The starting design is a 118-residue nanobody that sits against an ArsR/SmtB family transcription factor from Neorhizobium galegae. All structures and outcomes here are computed predictions, untested by experiment.

Target sequence: MTREFTFNAEKALARLELMSHPARYQVLEMVSGRELDVKTLVAAVGLKQSALSQHLKKLRDAGLVETRRDRQTIFYSCRDEAVGKILKTLSSLRSLRRIRS

Starting nanobody: QVQLQESGGGLVQAGGSLRLSCAASGTIFIFLLKGWYRQAPGKEREFVATIVLSGRAAYADSVKGRFTISRDNAKNTVYLQMNSLKPEDTAVYYCAVGDYESPFVMYWGQGTQVTVSS

Co-folded model of the target and the binder:
């Protein structure tokens, strides 16, 4: 089997799988293009810190979020352009529903 | 191009309230809301609040419980209700948006001054 490369499809599916969980989706929404610390994310998502930490690990292991340490604080951000395009597409679907004229 | 206009700033006594508005205009139907930021004289611009399309909000520790962000997506407008204002809240308040495809590019409004007197 020559030239059967599916690695791009695998990356796309992995992103969609990770984004499908409500907590991970909310994290990616919040840290797409900004940095937030763990305490702020815990409060915003409404999960216990241990549960959120497991989701953050999955996102970090998949390369969808990055960390930056500032003293004793760890900030998360997402610079993944494909995640950004997915979020943009989802928001444009709502805009299409409102266009009637 | 996105154009941003903040309004609602002013002078208020400590303990008072203000409601800031940020209206977005232009040809962009969808923008990445970065949220509200503020800059006091001699300090770096700092994050204040954001709200995502799913409705979840995030706040800086210094304003949590006192400020509430909301958005009206039909009007491309974001609001910041500021209650129990303190002198340390004195700053120029900015709203910011970005591009989902270049997520760390920032488009800033002109800002609105909030001054809280003791």
């Amino acid at each position: 089997m020559t030239r059967e490369f599916t690695f791009n499809a695998e990356k796309a599916l992995a992103r969609l799988e990770l984004m499908s969980h409500p907590a991970r989706y909310q994290v990616l929404e919040m840290v797409s293009g900004r940095e937030l610390d763990v305490k702020t994310l815990v409060a915003a998502v409404g999960l216990k810190q241990s549960a959120l930490s497991q989701h953050l690990k999955k996102l970090r292991d998949a390369g969808l979020v990055e960390t930056r340490r500032d003293r004793q604080t760890i900030f998360y951000s997402c610079r993944d352009e494909a995640v950004g395009k997915i979020l943009k597409t989802l928001s444009s679907l709502r805009s299409l529903r409102r266009i009637r004229s | 191009q996105v154009q941003l206009q903040e309004s609602g700033g002013g002078l208020v006594q400590a303990g008072g309230s203000l409601r800031l508005s940020c209206a977005a205009s232009g040809t962009i139907f969808i923008f990445l809301l970065k949220g509200w930021y503020r800059q006091a004289p001699g300090k770096e611009r700092e994050f204040v609040a954001t709200i995502v399309l799913s409705g979840r909000a995030a706040y800086a520790d210094s304003v949590k419980g006192r400020f509430t962000i909301s958005r009206d997506n039909a009007k491309n407008t974001v609001y910041l209700q500021m209650n129990s204002l303190k002198p340390e809240d004195t700053a120029v308040y900015y709203c910011a948006v970005g591009d989902y495809e270049s997520p760390f590019v920032m488009y800033w409004g002109q800002g609105t001054q909030v001054t809280v007197s003791s």

Residues are numbered sequentially along each chain, not by an antibody scheme. The nanobody's CDR1 loop meets target G33 and R34. CDR2 lies against target Q26, E29 and M30 and reaches R34 and S91, while CDR3 touches target R79, K85, L87 and K88. From the framework, binder F47 rests on target L36 and binder D61 forms a salt bridge with target K39.

Each step mutates the parent, the best design so far, and is compared with it.

## Step 1

What happens when the binder takes R to V at position 56, Y to Q at position 100 and F to Q at position 104?

The variant scores below the parent and cannot be placed reliably on the target. In the parent, R56 lies along target Q26 and M30 and hydrogen-bonds to the V45 backbone, Y100 covers target L87 and K88, and F104 meets target R79. Losing so much side-chain surface may be the cause, though no mutation is isolated.

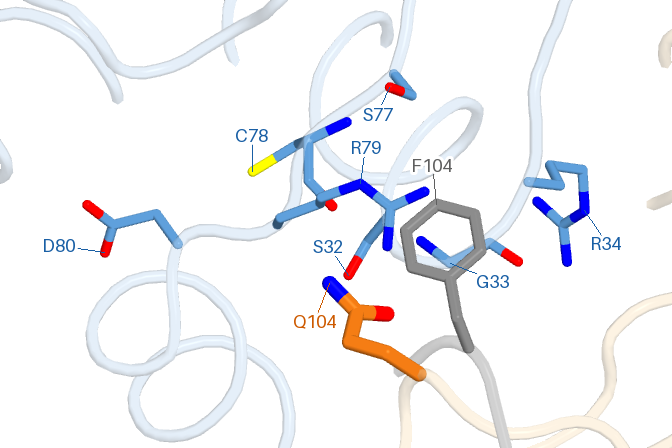
F to Q at position 104, overlaid on the parent's pose near target R34 and R79, with the old side chain gray, the new one orange and target residues blue. Throughout, dashed lines are the polar contacts of just the one model drawn; only those that persist from model to model count as bonds in the text.

## Step 2

How does the binder fare with V to G at position 52, S to A at position 54 and F to P at position 104?

It is a poorer predicted binder, and its placement is uncertain. Glycine removes the side chain that touches target E29 and M30, alanine lacks the hydroxyl that bonds to E29, and proline replaces the ring beside target R79. Any of these could contribute.

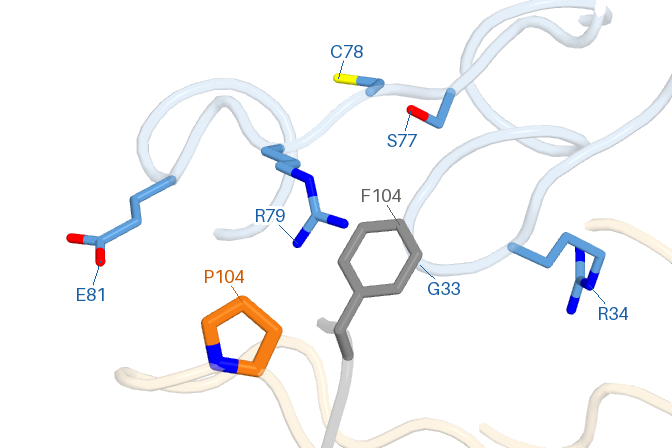
F to P at position 104, overlaid on the parent's pose near target R79 and E81.

## Step 3

What does L to K at position 32, in CDR1, do by itself?

It is expected to reduce affinity. The leucine only grazes target S32 and G33, and the lysine variant has no dependable binding geometry, so the contacts do not explain the loss.

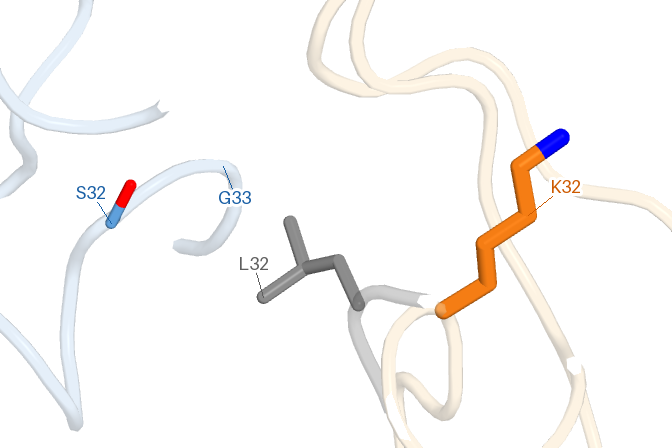
L to K at position 32, beside target S32 and G33.

## Step 4

What follows from K to M at position 34, R to L at position 56 and P to I at position 103?

The variant underperforms in silico, with no clear placement. Binder K34 and R56 hydrogen-bond to the target backbone at G33 and V45, respectively, which their nonpolar replacements cannot do. P103 only skims the target but may shape CDR3. The effects cannot be separated.

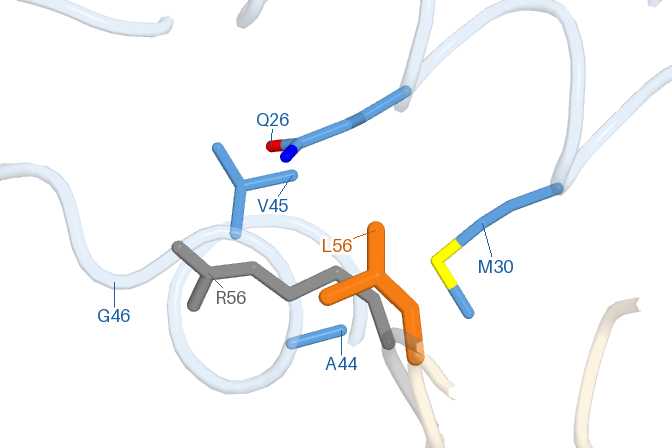
R to L at position 56, near target Q26, M30 and V45.

## Step 5

How do L to S at position 33, L to D at position 53 and Y to F at position 100 work together?

They are expected to enhance affinity, and all three carry forward. Binder D53 keeps the leucine's contact with target S91 and adds a salt bridge to target R94. Binder S33 hydrogen-bonds to target R34, as the leucine's backbone did, and F100 stays on target K88 but leaves L87. Elsewhere, binder K34 loses target G33, R56 bonds to the target A44 backbone and P103 reaches target R79. The new charge pair is a plausible contributor, but the credit belongs to the set.

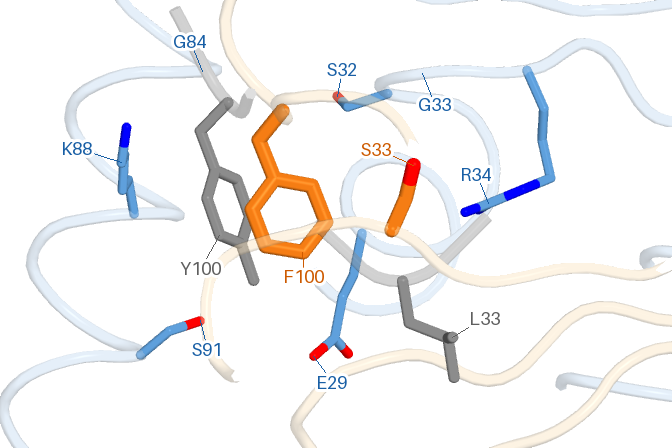
Y to F at position 100 and L to S at position 33, with target R34, K88 and S91.

## Step 6

What is the effect of P to L at position 103, in CDR3?

The variant scores far below the parent, and where it would sit is unclear. The proline rests against target S32 and R79. Its ring also restricts the backbone, so leucine may release a loop shape that the interface relies on.

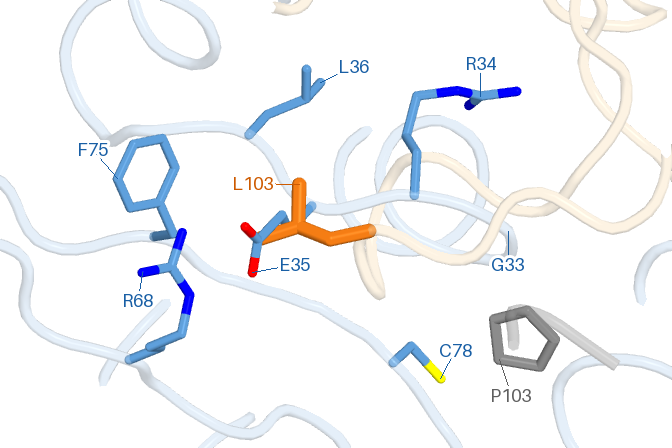
P to L at position 103, overlaid on the parent's pose near target G33, R34 and C78.

## Step 7

How does the design respond to T to Y at position 50, in CDR2?

Predicted affinity drops sharply, and no trustworthy complex emerges. The threonine both touches and hydrogen-bonds to target R34. Tyrosine also has a hydroxyl, but at the end of a large ring that probably cannot fit the same space.

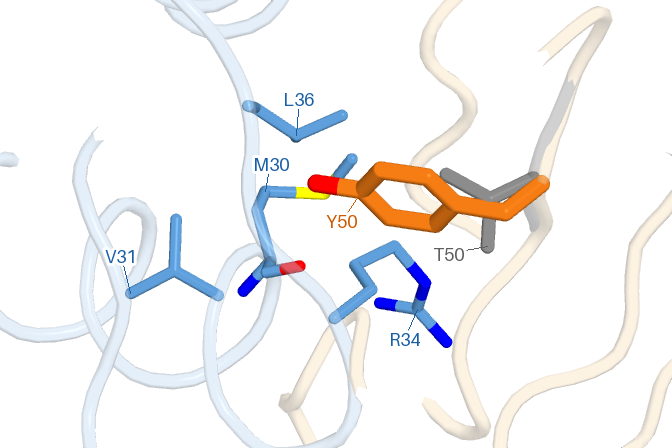
T to Y at position 50, overlaid on the parent's pose near target M30 and R34.

## Step 8

What comes of D to P at position 99 with F to S at position 104?

The result is a much poorer predicted binder whose position is unresolved. Proline removes the salt bridge from binder D99 to target K88, and serine removes the aromatic face against target R79. Either loss, or a bent CDR3, could be responsible.

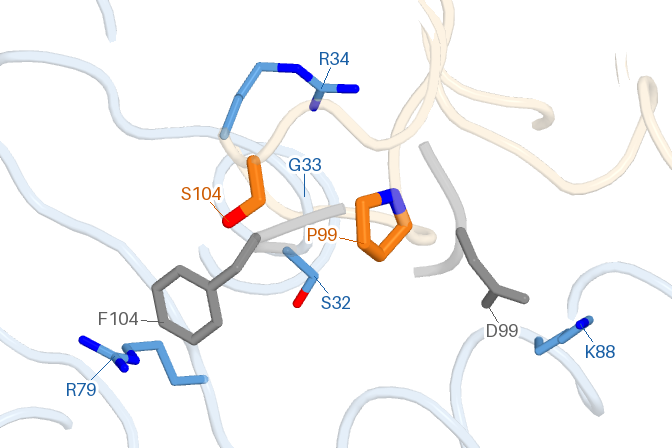
F to S at position 104 and D to P at position 99, overlaid on the parent's pose near target R79 and K88.

## Step 9

What does R to L at position 56 do alone?

It outperforms the parent in silico and is kept. Leucine gives up the hydrogen bond to the target A44 backbone but nestles against Q26, M30 and A44. Binder A58 also gains target M30, and F104 gains target G33. A compact nonpolar side chain seems to suit this patch. The same mutation was part of the loss in step 4, so a combination can hide a useful change.

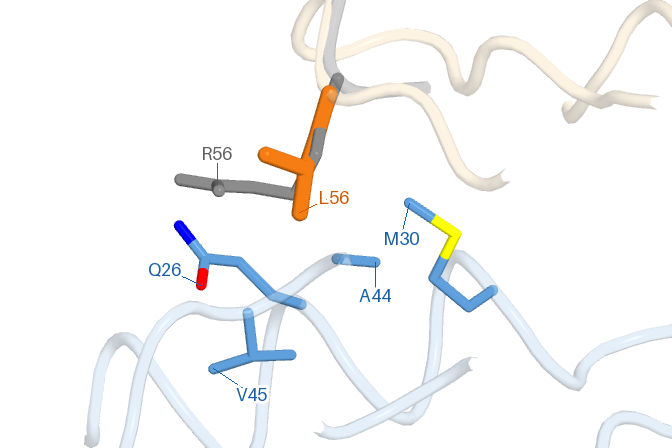
R to L at position 56, with target Q26, M30 and A44.

## Step 10

Where do V to L at position 52 and P to I at position 103 leave the design?

They leave it scoring far below the parent. L52 still touches target E29 and M30, while I103 trades target S32 for R79 and E81. Binder S54 loses its backbone hydrogen bond to target E29, and L56 loses target A44. Although D53 is relieved of its closeness to the like-charged target E29, the pattern suggests that CDR2 is less well seated.

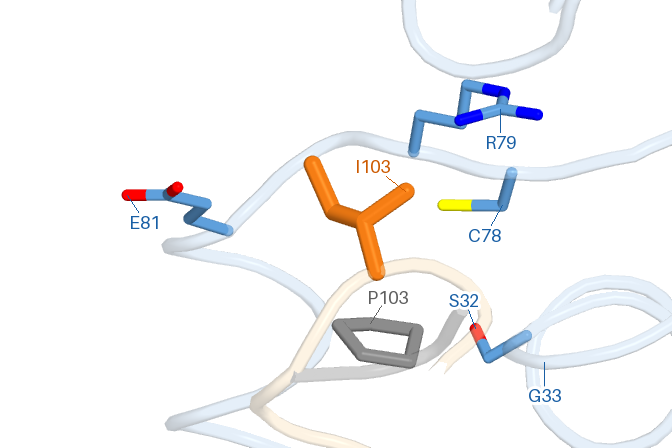
P to I at position 103, among target S32, R79 and E81.

## Step 11

What about I to G at position 30, V to L at position 52 and D to L at position 53?

The trio is expected to reduce affinity greatly, and its docking is unreliable. Binder I30 has little contact to lose, and L52 adds bulk beside target E29 and M30. Leucine at 53 cannot keep the aspartate's hydrogen bond to target S91 or its salt bridge to R94, a likely cost.

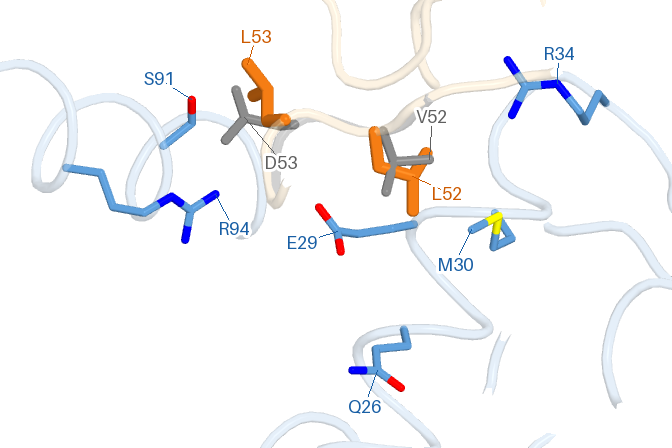
D to L at position 53 and V to L at position 52, overlaid on the parent's pose near target E29, M30, S91 and R94.

## Step 12

How does L to T at position 32 combine with F to D at position 104?

The pair underperforms in silico. Binder D104 forms a salt bridge with target R79 but loses the ring's contact with G33, and T32 lacks the leucine's hold on target S32. Binder F100 gains target S32 and G84, and E101 gains target K85. Here the new contacts apparently fail to repay the lost packing.

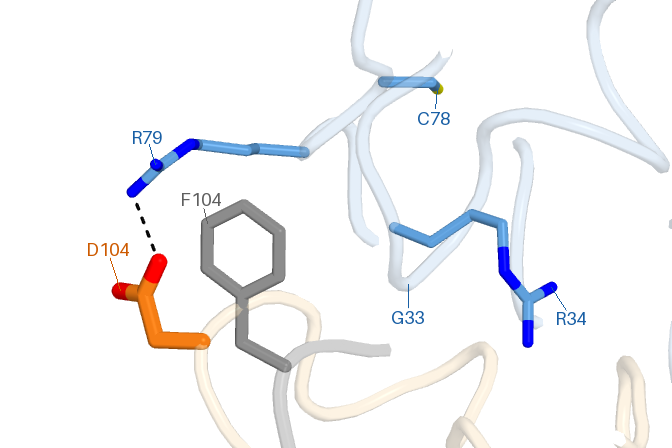
F to D at position 104, near target G33 and R79.

## Step 13

What results from S to G at position 33, D to T at position 53 and F to L at position 104?

This is a far poorer predicted binder. Glycine loses the hydrogen bond to target R34. Threonine still touches target S91 but loses the bonds to S91 and R94, and leucine only brushes target G33 and R79. Contacts thin out in every CDR, so the blame cannot be assigned.

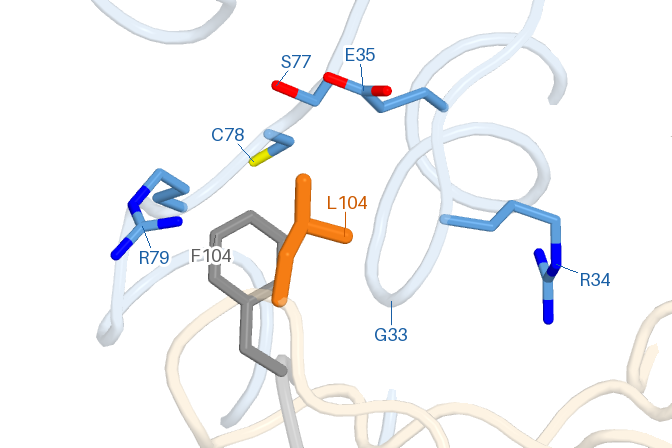
F to L at position 104, near target G33, R34 and R79.

## Step 14

How does the binder do with S to G at position 33, S to T at position 54 and E to I at position 101?

It scores well below the parent, without a credible arrangement on the target. Glycine drops the hydroxyl near target R34, and isoleucine cannot form the glutamate's salt bridge to target K88. Threonine keeps a hydroxyl for target E29, though its methyl might crowd the site.

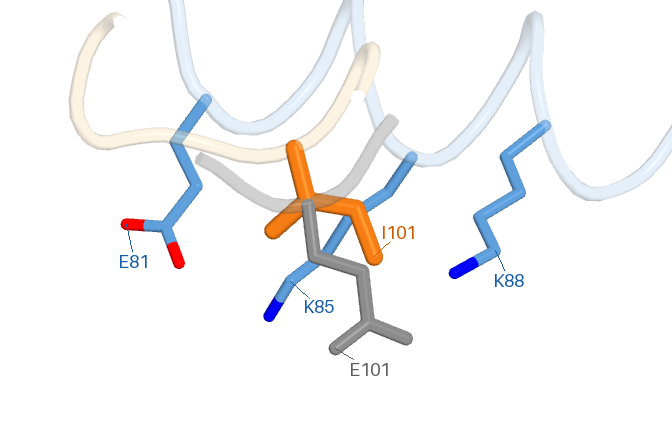
E to I at position 101, near target E81, K85 and K88.

## Step 15

What is the outcome of I to V at position 30, S to Y at position 54 and L to V at position 56?

A large loss of affinity is expected, and the binding mode is uncertain. Binder I30 is peripheral. Tyrosine may be too big to reproduce the serine's bonds to target E29, and valine may be too short to span target Q26, M30 and A44.

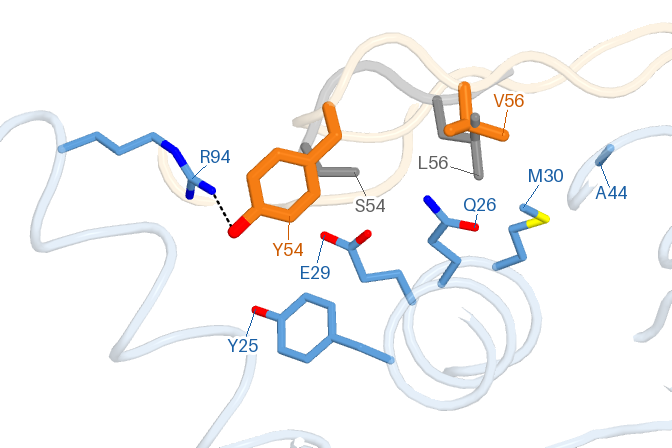
L to V at position 56 and S to Y at position 54, with target Q26, E29, M30 and A44.

## Step 16

What happens with S to E at position 33 and S to F at position 54?

The variant underperforms badly in silico and finds no convincing fit. Glutamate could in principle pair with target R34, but it is much longer than the serine bonded there. Phenylalanine offers target E29 no side-chain hydrogen bond. Both sites may favor small residues.

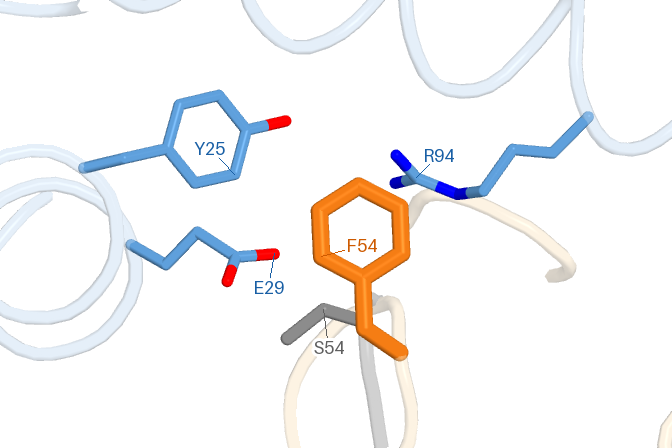
S to F at position 54, overlaid on the parent's pose near target Y25, E29 and R94.

## Step 17

How do V to L at position 52, D to L at position 53 and F to Q at position 104 compare with the parent?

They score far below it, leaving the complex poorly defined. As in step 11, the binder gains bulk beside target M30 and loses the acid that pairs with target R94. It also gives up the ring against target G33 and R79. The repeat casts suspicion on the CDR2 pair without isolating either member.

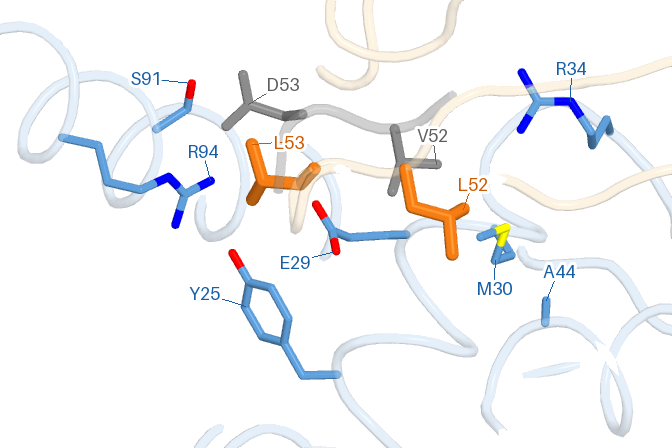
D to L at position 53 and V to L at position 52, overlaid on the parent's pose near target E29, M30, S91 and R94.

## Step 18

What do L to K at position 32 and G to Q at position 98 produce?

They give a far better predicted binder, and both are kept. Binder K32 retains the leucine's contact with target S32 and hydrogen-bonds to its side chain and backbone. Q98, where glycine had no lasting contact, bonds to the backbone of target S32 and G33. The binder's framework gains target T40 through F47 and A43 through K64, while L56 loses target A44 and E101 loses its close contact with target K88, though not the salt bridge.

Long polar side chains seem to suit this target loop's exposed backbone. Lysine alone scored lower in step 3, so the difference may come from Q98, the changed parent or both.

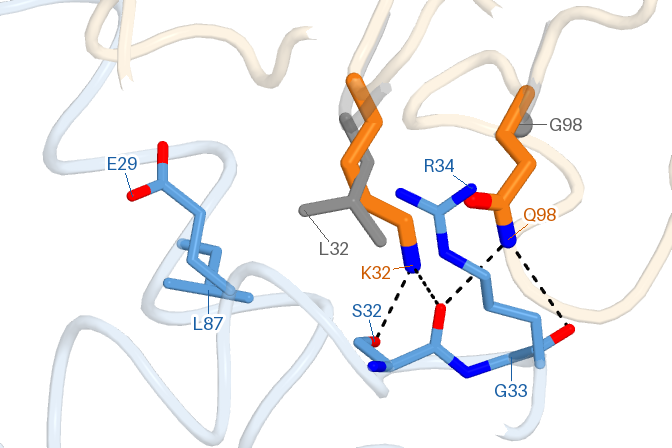
L to K at position 32 and G to Q at position 98, with target S32, G33 and R34.

## Step 19

What does S to G at position 33 do by itself?

It is expected to reduce affinity. In this parent the serine only grazes target R34, as does the glycine, and binder Q98 even gains a hydrogen bond to R34. The contacts do not explain the loss, though glycine may loosen CDR1.

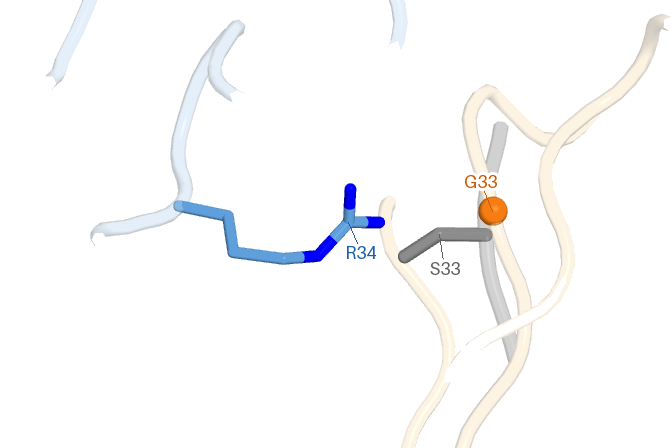
S to G at position 33, beside target R34.

## What this target wants

The best design comes from step 18. It is a far better predicted binder than the start, with a confidently modelled interface, and carries the mutations to K32, S33, D53, L56, Q98 and F100.

Its sequence: QVQLQESGGGLVQAGGSLRLSCAASGTIFIFKSKGWYRQAPGKEREFVATIVDSGLAAYADSVKGRFTISRDNAKNTVYLQMNSLKPEDTAVYYCAVQDFESPFVMYWGQGTQVTVSS

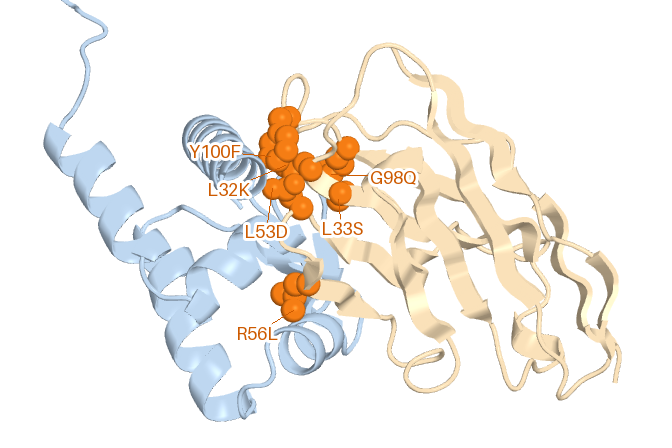
The final complex, with the target pale blue, the binder pale orange and the side chains that differ from the start as orange spheres.

The predictions favor long hydrogen-bond donors at binder positions 32 and 98 for the target's S32 and G33, with small hydroxyl-bearing residues at binder positions 33 and 50 near target R34. Against the helix carrying target Q26, E29 and M30, they favor the binder's compact V52, hydrogen-bonding S54 and nonpolar L56.

The best design sets acids against the target's basic residues: D53 with R94, D61 with K39 and E101 with K88. Its aromatic rings supply packing, with F47 on target L36 and T40, F100 on target L87, K88 and S91, and F104 on target G33, R79 and E81.

Single mutations argue against tyrosine at binder position 50, leucine in place of P103 and glycine at 33. Combinations suggest, less firmly, avoiding extra bulk at 52 and 54, loss of the acids at 53, 99 and 101, and removal of the ring at 104, even in exchange for a salt bridge.